Substitutions in a minibinder against a pyridoxamine 5'-phosphate oxidase N-terminal domain-containing protein

The binder covered a mixed surface on its target, a pyridoxamine 5'-phosphate oxidase N-terminal domain-containing protein. Strands and helices supplied aromatic and aliphatic side chains, accompanied by positively charged arginines and lysine. All structures and binding effects described here were computed, and experiments would be needed to confirm them.

Target sequence: MSDIDAIRRATYISLTTYRKDGTPVATPVWQVPRADGAVLVVTPADSWKVKRIRNNDSVTVAVCTVRGRTAPDAAVLPGTARLLDEAGTADAQKLLGKKYVTSRIGNGFLKILRVRKKPNIGIEITL

Starting binder, 65 residues: QSAREILAMAEGPYQFVFQFILPDPGDEKDEAKMSDKDRARNRRIARILDTILTIAERLVALAEQ

Computed backbone of the complex, before any changes:
Amino acid sequence: MSDIDAIRRATYISLTTYRKDGTPVATPVWQVPRADGAVLVVTPADSWKVKRIRNNDSVTVAVCTVRGRTAPDAAVLPGTARLLDEAGTADAQKLLGKKYVTSRIGNGFLKILRVRKKPNIGIEITL
Amino acid sequence: QSAREILAMAEGPYQFVFQFILPDPGDEKDEAKMSDKDRARNRRIARILDTILTIAERLVALAEQ
């Protein structure tokens, strides 16, 4: 229980997805907790982590630093990832925007980056 | 004004670039549709943000010494 709470309170989590041969690939990502207990991640829809999740929806998560470093005693939790539809993705992006503003960021820089046209997709992680 | 606040301000742009713009670590060779100009621009931005983040981390380390 407290390990799940640690994930849901984290700014960054190390999200591990798996190649077809079982090789783990870990990337640091922003997480956003949803009220129902799920953990949400937003990523480009054409990213390799999305392709890996389509093939294998088993993932692990751990609290990490922005550089992806985990403490030696950090809990690594298994989870199941589901790719969200357009409505779910929009909801995840809205929640991320809320959390990002409350964490005190350079809004001007991020507005410039928002003009990119690559589509994103939400990932719902059930722990 | 504190070193910790400077670090927090550097982390956002760093994470944004690495999460939304650059390919996942270990997948870089599979970005077949990105132009050479876009790749060079993205690498330059990433290096600048990494340098800023490193400086911010050094400031925290010195302040907490």
């Amino acid at each position: 229980m407290s390990d799940i709470d640690a994930i849901r309170r984290a700014t960054y989590i190390s999200l591990t997805t798996y190649r077809k041969d079982g090789t783990p690939v870990a990337t640091p990502v922003w997480q956003v907790p949803r009220a129902d207990g799920a953990v949400l991640v937003v990523t480009p829809a054409d990213s390799w982590k999305v392709k890996r999740i389509r093939n294998n929806d088993s993932v692990t998560v751990a609290v990490c630093t922005v550089r992806g470093r985990t403490a030696p005693d950090a809990a690594v939790l298994p989870g199941t990832a589901r790719l969200l539809d357009e409505a779910g993705t929009a909801d995840a992006q809205k929640l991320l925007g809320k959390k990002y503003v409350t964490s005190r960021i350079g809004n001007g820089f991020l507005k410039i980056l928002r003009v990119r046209k690559k589509p994103n997709i939400g990932i719902e992680i059930t722990l | 004004q504190s070193a910790r606040e400077i670090l927090a301000m550097a982390e956002g742009p760093y994470q944004f670039v690495f999460q939304f713009i650059l390919p996942d670590p270990g997948d870089e060779k599979d970005e077949a549709k990105m132009s050479d100009k876009d790749r060079a621009r993205n690498r330059r931005i990433a290096r600048i943000l990494d340098t800023i983040l490193t400086i911010a981390e050094r400031l925290v380390a010195l302040a907490e010494q």

In the starting model, the binder's first helix laid Q15, F16, Q19 and F20 around target W30. The following loop paired binder D24 and D27 with basic target residues, and the third helix met target R67. Each mutant was made from the best design so far, called the baseline, and compared with it.

With D27E, the binder was predicted to bind the target less avidly, and the substitution was dropped. In the binder's loop, D27 had formed salt bridges with target R19 and R52 and rested against target W48. Glutamate kept the charge but added length, which may have fitted this arrangement poorly, although the mutant could not be placed reliably.

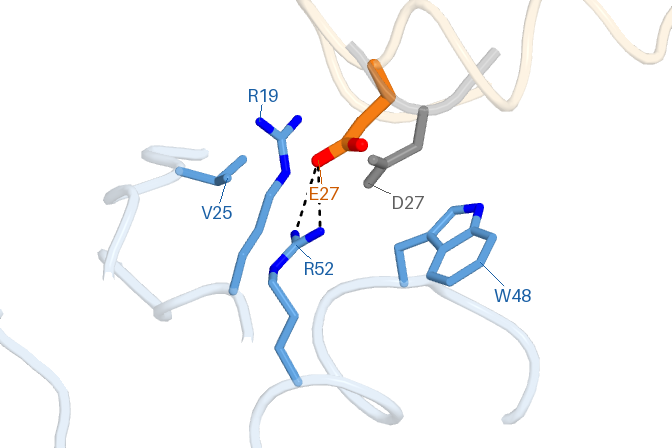
D27E near target R19, W48 and R52, with the old side chain gray, the new one orange and target residues blue. In every panel, a dashed line is a polar contact in that particular model; only those that persist from model to model count as bonds in the text.

M9R with F16Y made the binder far inferior to the baseline in predicted binding, and neither was kept. In the first helix, M9 had lain against target R104, and F16 against target W30 and L113. Charge repulsion from the new arginine or burial of the tyrosine hydroxyl might have been responsible, but there was no dependable model of the complex to distinguish them.

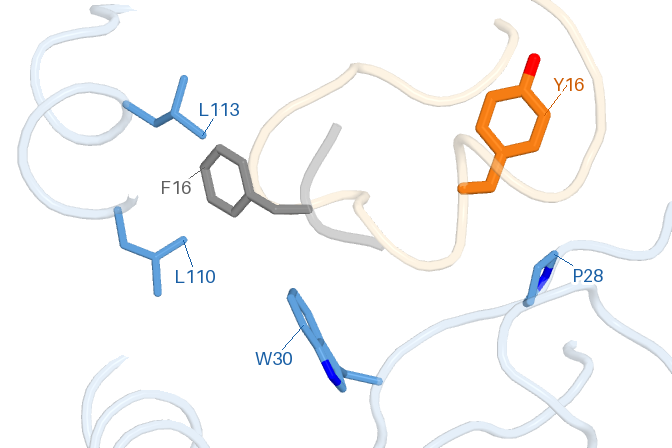
F16Y laid onto the earlier design's pose, near target P28, W30, L110 and L113.

After F16Q, the modelled binder held the target more loosely than the baseline did, so F16 stayed. Glutamine still touched target W30 but no longer reached target L113, and binder F20 lost its backbone hydrogen bond to target R116. A polar amide was probably a poor replacement for a ring between nonpolar side chains.

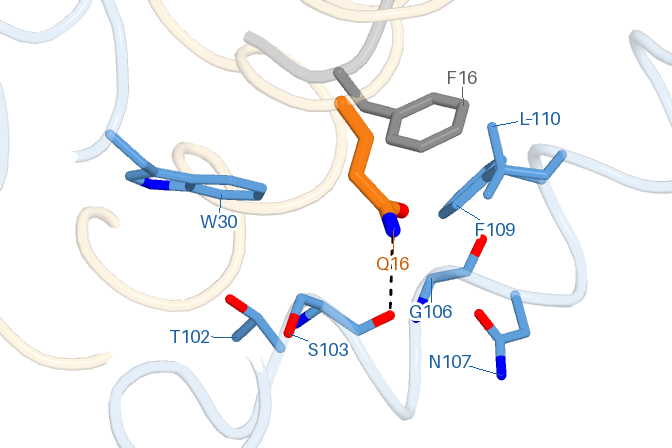
F16Q with target W30, F109 and L110.

Applied to this binder, D27N was predicted to be detrimental to binding and was discarded. Asparagine has roughly the size of aspartate but lacks the charge that had paired this loop position with target R19 and R52. Loss of that attraction was a plausible cause, though the mutant's placement was too uncertain to show it.

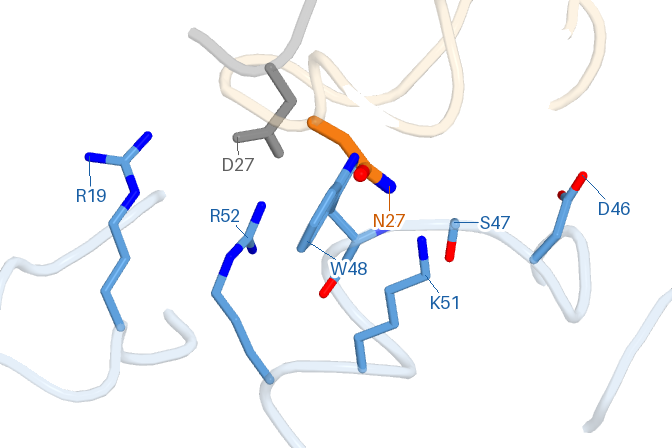
D27N laid onto the earlier design's pose, near target R19, W48 and R52.

G12L was evaluated next and gave a tighter predicted binder, which became the baseline. Glycine in the first helix had only grazed target Y12, W30 and Y100, whereas leucine settled against target W30 and F109. Added nonpolar contact and a steadier helix could both have helped. The binder's loop also changed partners: D24 left target T27 for S47 and the W48 backbone, and binder D27 lost target W48 and R52.

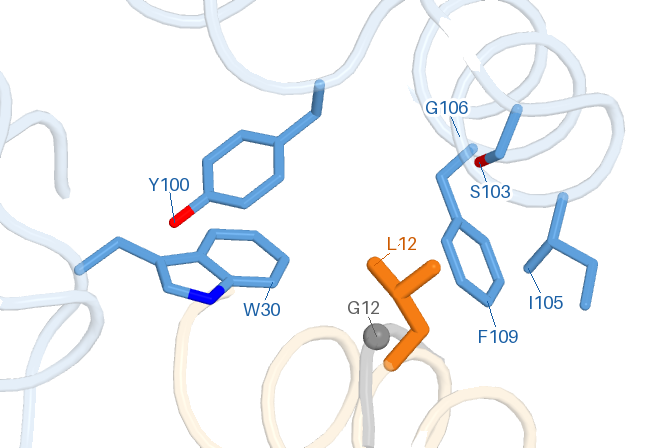
G12L among target W30, Y100, I105 and F109.

With E57F, the binder was expected to bind far less avidly, and the baseline stood. E57 in the third helix had made a salt bridge with target R67, which phenylalanine could not provide. This suggested that charge suited the position better than nonpolar bulk, although no reliable bound structure emerged.

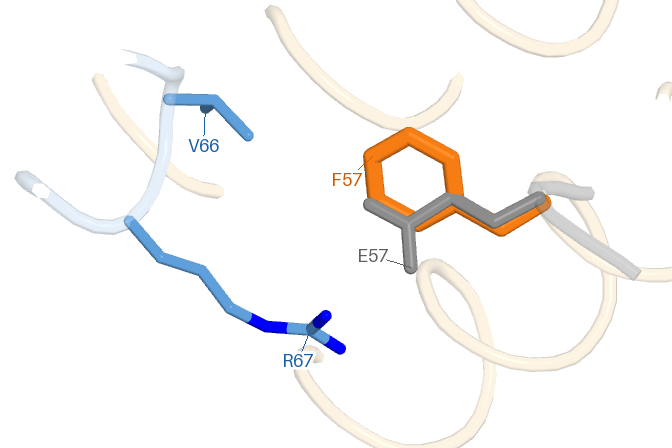
E57F beside target V66 and R67.

D27E, now tried alongside binder L12, made the binder superior to the baseline in predicted binding and was carried forward. Here D27 had only brushed target R19, and E27 only brushed target W48. Binder L53 gained contact with target V66, while binder Y14 and the D50 backbone lost contacts with target R67. These changes did not clearly explain the gain. The contrast with the earlier D27E mutant may have arisen because the aspartate no longer had salt bridges to lose.

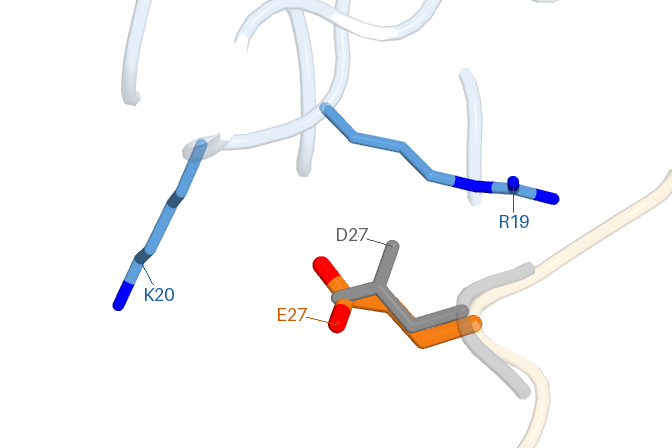
D27E near target R19 and K20.

After L12G and P13L together, the modelled binder held the target more tightly, and both entered the baseline. Restoring glycine gave up close packing with target W30, I105 and F109, while L13 touched target F109 as proline had. Binder F16 gained target I112, and binder Y14 regained target R67. Removing a proline from within the first helix may have let it seat better, but neither substitution was tested alone.

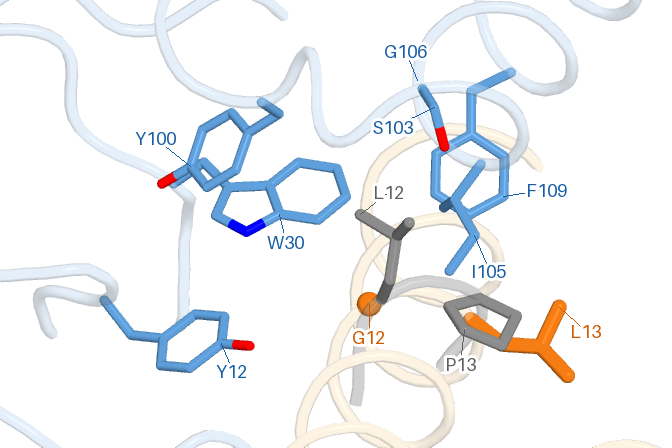
L12G and P13L with target Y12, W30, I105 and F109.

The pair Q1P and E28P was predicted to be beneficial for binding and was kept. Binder position 1 made no lasting target contact before or after. Position 28, in the second helix, went from no lasting contact to a light touch on target R19, and neighbouring binder E27 gained a salt bridge with that arginine. Proline may have steadied the end of the loop, though the credit could not be divided between the substitutions.

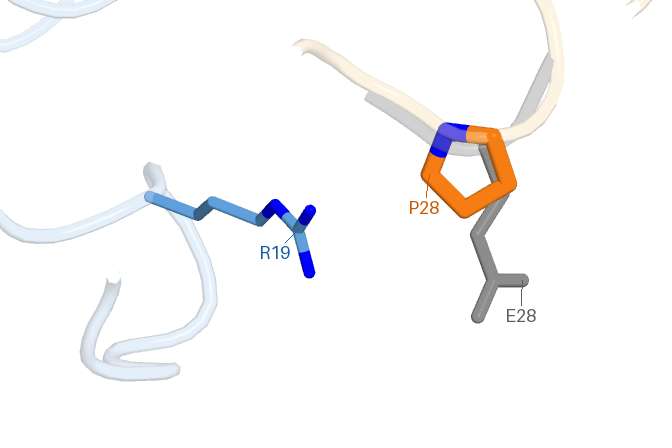
E28P near target R19.

F16V and F20Q were evaluated together and gave a far looser predicted binder, which was rejected. Binder F16 had contacted target W30, F109, I112 and L113, and valine retained only W30. Binder F20 had contacted target W30, V42, P44, L113 and N120, whereas glutamine met only target L110. The binder shifted, and its Q19 lost hydrogen bonds to the target backbone. The smaller or more polar replacements apparently left the hydrophobic patch poorly filled.

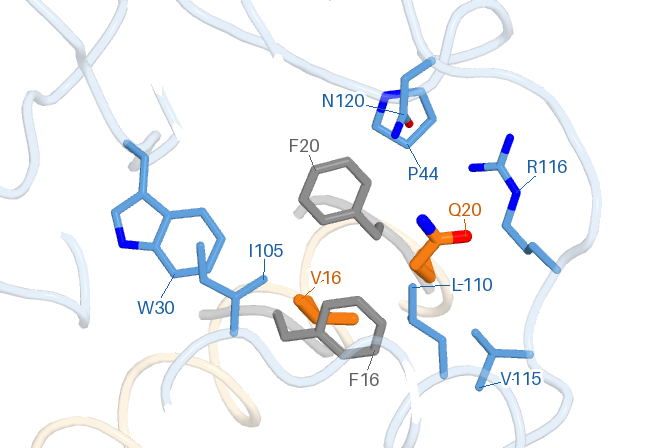
F20Q and F16V with target W30, P44, L110 and N120.

With Q19V and E57T, the binder was predicted to bind less avidly, and both were dropped. Q19 in the first helix had lain against target V29 and hydrogen-bonded to the backbone of target W30 and V42, but valine had no polar tip and merely skimmed the surface. In the third helix, T57 lost the salt bridge to target R67. Either loss could have contributed.

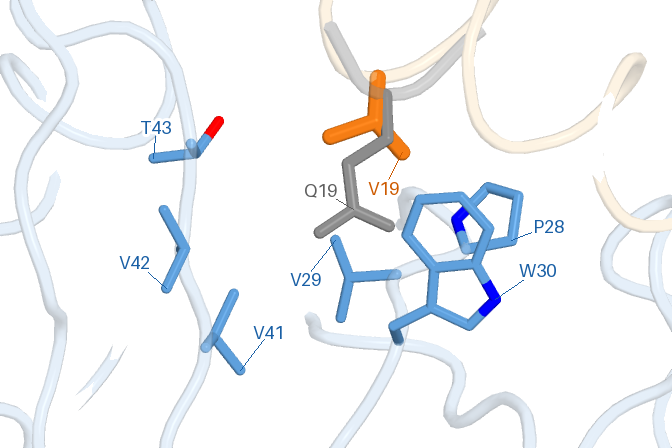
Q19V near target V29, W30 and V42.

In predicted binding, D24W left the binder on par with the baseline and was not adopted. In the loop, D24 had nestled against target S47, W48 and K49, with hydrogen bonds to the backbone there and salt bridges to target K49 and R52. Tryptophan instead lay against target T27, P28 and R67, and binder E27 took over from binder P25 on target V25 and T27. New packing may have offset the lost polar network.

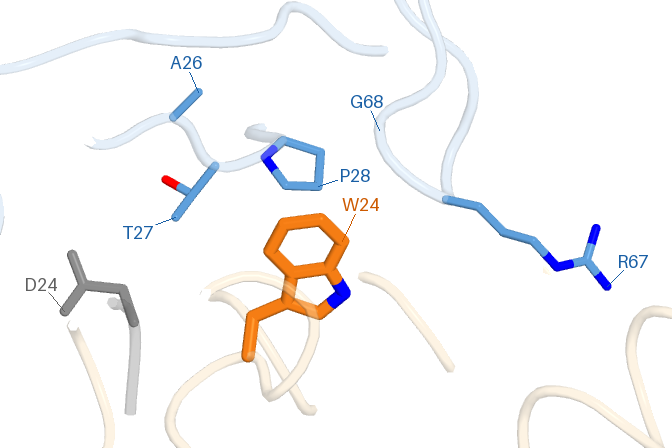
D24W near target T27, P28 and R67, with the old binder laid onto the new pose.

After Q19E, the modelled binder held on about as tightly as the baseline, which retained Q19. The hydrogen bonds to the backbone of target W30 and V42 gave way to a hydrogen bond with target T43 and a salt bridge with target K49. Glutamate cannot donate hydrogen bonds as glutamine does, but it seemed to compensate by finding other partners.

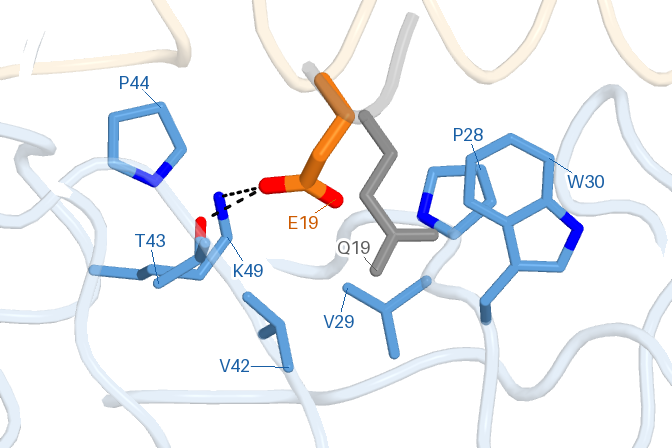
Q19E with target W30, V42, T43 and K49.

D50E was predicted to be neutral for binding and was not carried forward. Both acids formed a salt bridge from the third helix to target R67, suggesting that this pairing tolerated extra length. Binder L13 lost target F109 and binder Y14 lost target R67, with no evident net cost.

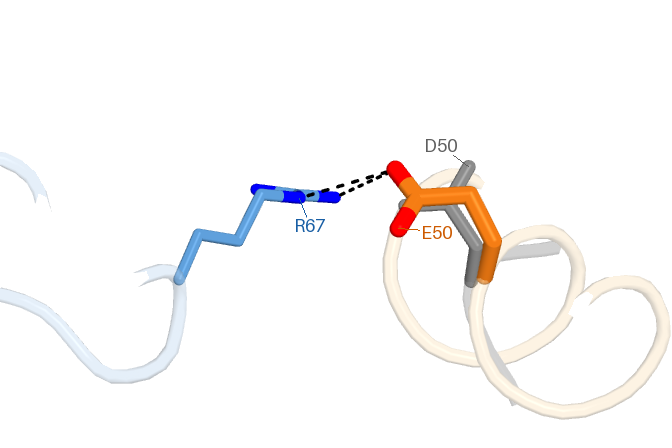
D50E beside target R67.

The mutant combining Q15V and D30M was a looser predicted binder than the baseline and was set aside. In the first helix, valine preserved contact with target Y12 and W30 and added target V66, but lost glutamine's hydrogen bond to the backbone of target P28. In the second helix, M30 leaned on target W48 as aspartate had, while binder E27 traded its salt bridge with target R19 for contact with that tryptophan. The lost polar contacts were a plausible cause, though neither substitution was isolated.

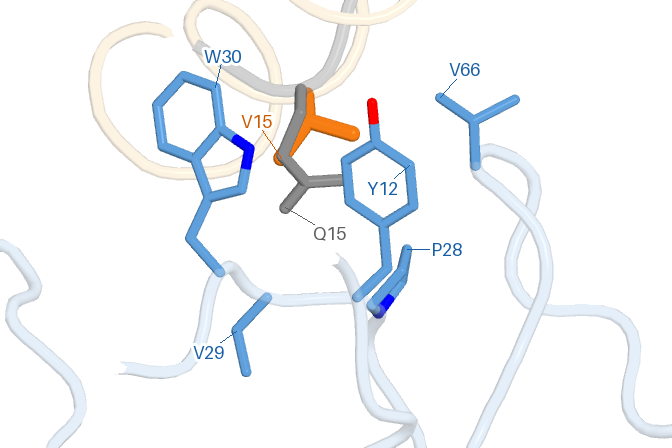
Q15V among target Y12, P28, W30 and V66.

With D24L and D50N, the binder was expected to bind far less avidly, and neither was retained. Leucine lost the loop's network with target S47, W48, K49 and R52 and scarcely reached target T27 and P28. Binder P25 also came away from target V25 and T27. N50 still hydrogen-bonded to target R67, but without a salt bridge. Leucine may have lacked the compensating packing seen with tryptophan, and the missing charge at binder position 50 may also have mattered.

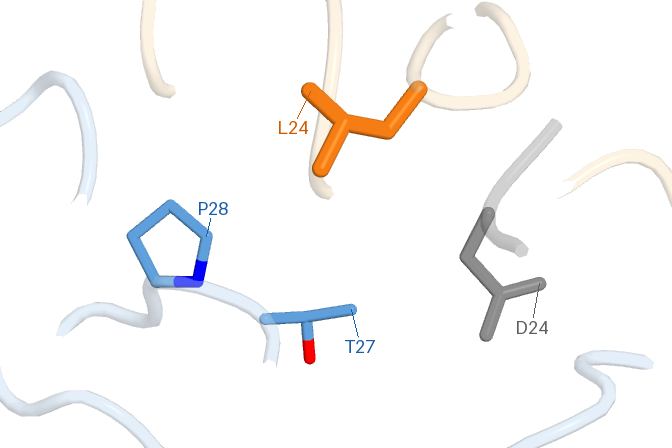
D24L near target T27 and P28, with the old binder laid onto the new pose.

F16Y with F20K made the binder far inferior in computed binding, so the baseline remained. Tyrosine kept target W30, I112 and L113, lost F109, and added hydrogen bonds to the backbone of target I112 and R116. Lysine replaced all the packing of binder F20 with a hydrogen bond to the backbone of target V42, and binder Q19 lost its bonds to the target backbone. A charge in this nonpolar patch was a likely liability, though tyrosine could not be cleared of a role.

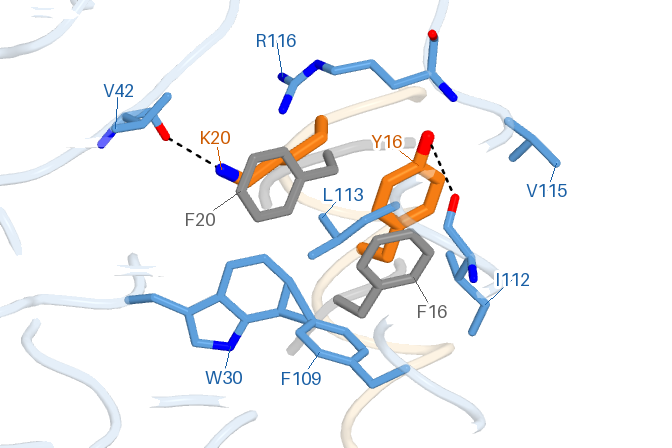
F20K and F16Y with target W30, V42, I112, L113 and R116.

After F16L and F20I, the modelled binder held the target far more loosely, and the pair was discarded. Of the broad contacts made by the two rings, L16 kept only target F109 and I20 only target P44. Neither reached target W30 or L113, and binder Q19 again lost its hydrogen bonds. Since both replacements were hydrophobic, the size and shape of one or both rings probably mattered too.

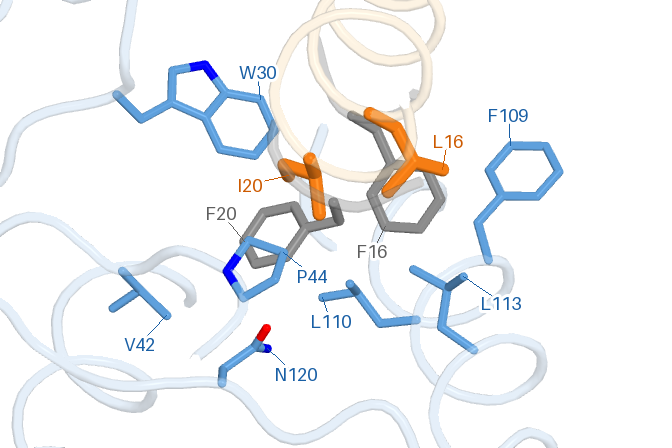
F20I and F16L among target W30, P44, F109 and L113.

Applied to the baseline, L13T was predicted to be neutral for binding, and leucine stayed. L13 in the first helix had rested on target F109, whereas threonine made only glancing contact with target I105 and F109. This suggested that the earlier gain from L12G and P13L owed little to leucine's own packing, and it fitted the idea that removing proline had helped.

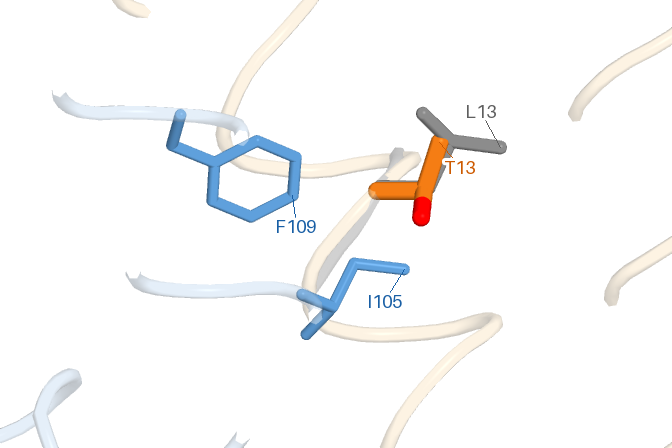
L13T near target I105 and F109.

The best design overall carried Q1P, P13L, D27E and E28P, with position 12 back at glycine. It was predicted to bind far better than the starting binder, and its interface was modelled with confidence.

Final binder: PSAREILAMAEGLYQFVFQFILPDPGEPKDEAKMSDKDRARNRRIARILDTILTIAERLVALAEQ

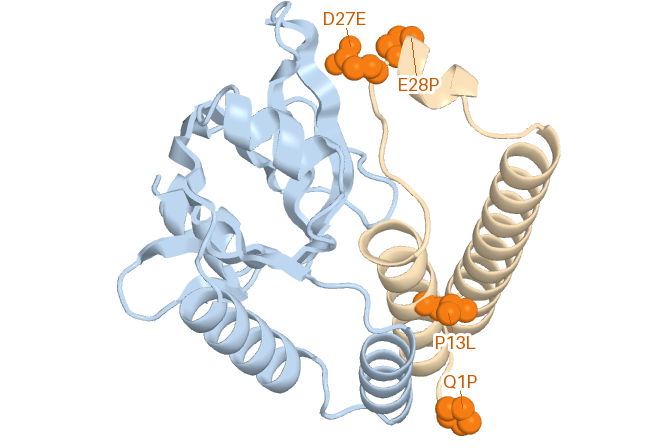
The whole final complex, with the target pale blue, the binder pale orange and the side chains that differ from the start as orange spheres.

The predictions favored an interface centred on the binder's first helix, with F16 and F20 covering the hydrophobic patch around target W30 and L113. Every mutant that replaced one or both rings fared worse, even with aliphatic replacements, although F20 was never changed alone. Beside them, binder positions 15 and 19 appeared to prefer long polar side chains: glutamine at 15, and glutamine or glutamate at 19. Valine at either place appeared only in double mutants, both with weaker predicted binding. Position 13 accepted leucine or threonine, and proline there seemed best avoided, whereas prolines at 1 and 28 were favorable as a pair.

Around that core, the predictions favored acidic side chains facing the target's basic residues. Binder E57 and either acid at 50 paired with target R67, and the mutants that removed either charge all did worse, some alongside another substitution. Binder position 27 favored an acid near target R19, with the better length depending on the rest of the design. Binder D24 engaged target K49 and R52, and tryptophan matched it with a different set of contacts. In general, the models disfavored shrinking the aromatic core or giving up a salt bridge or backbone hydrogen bond without a substantial contact to replace it.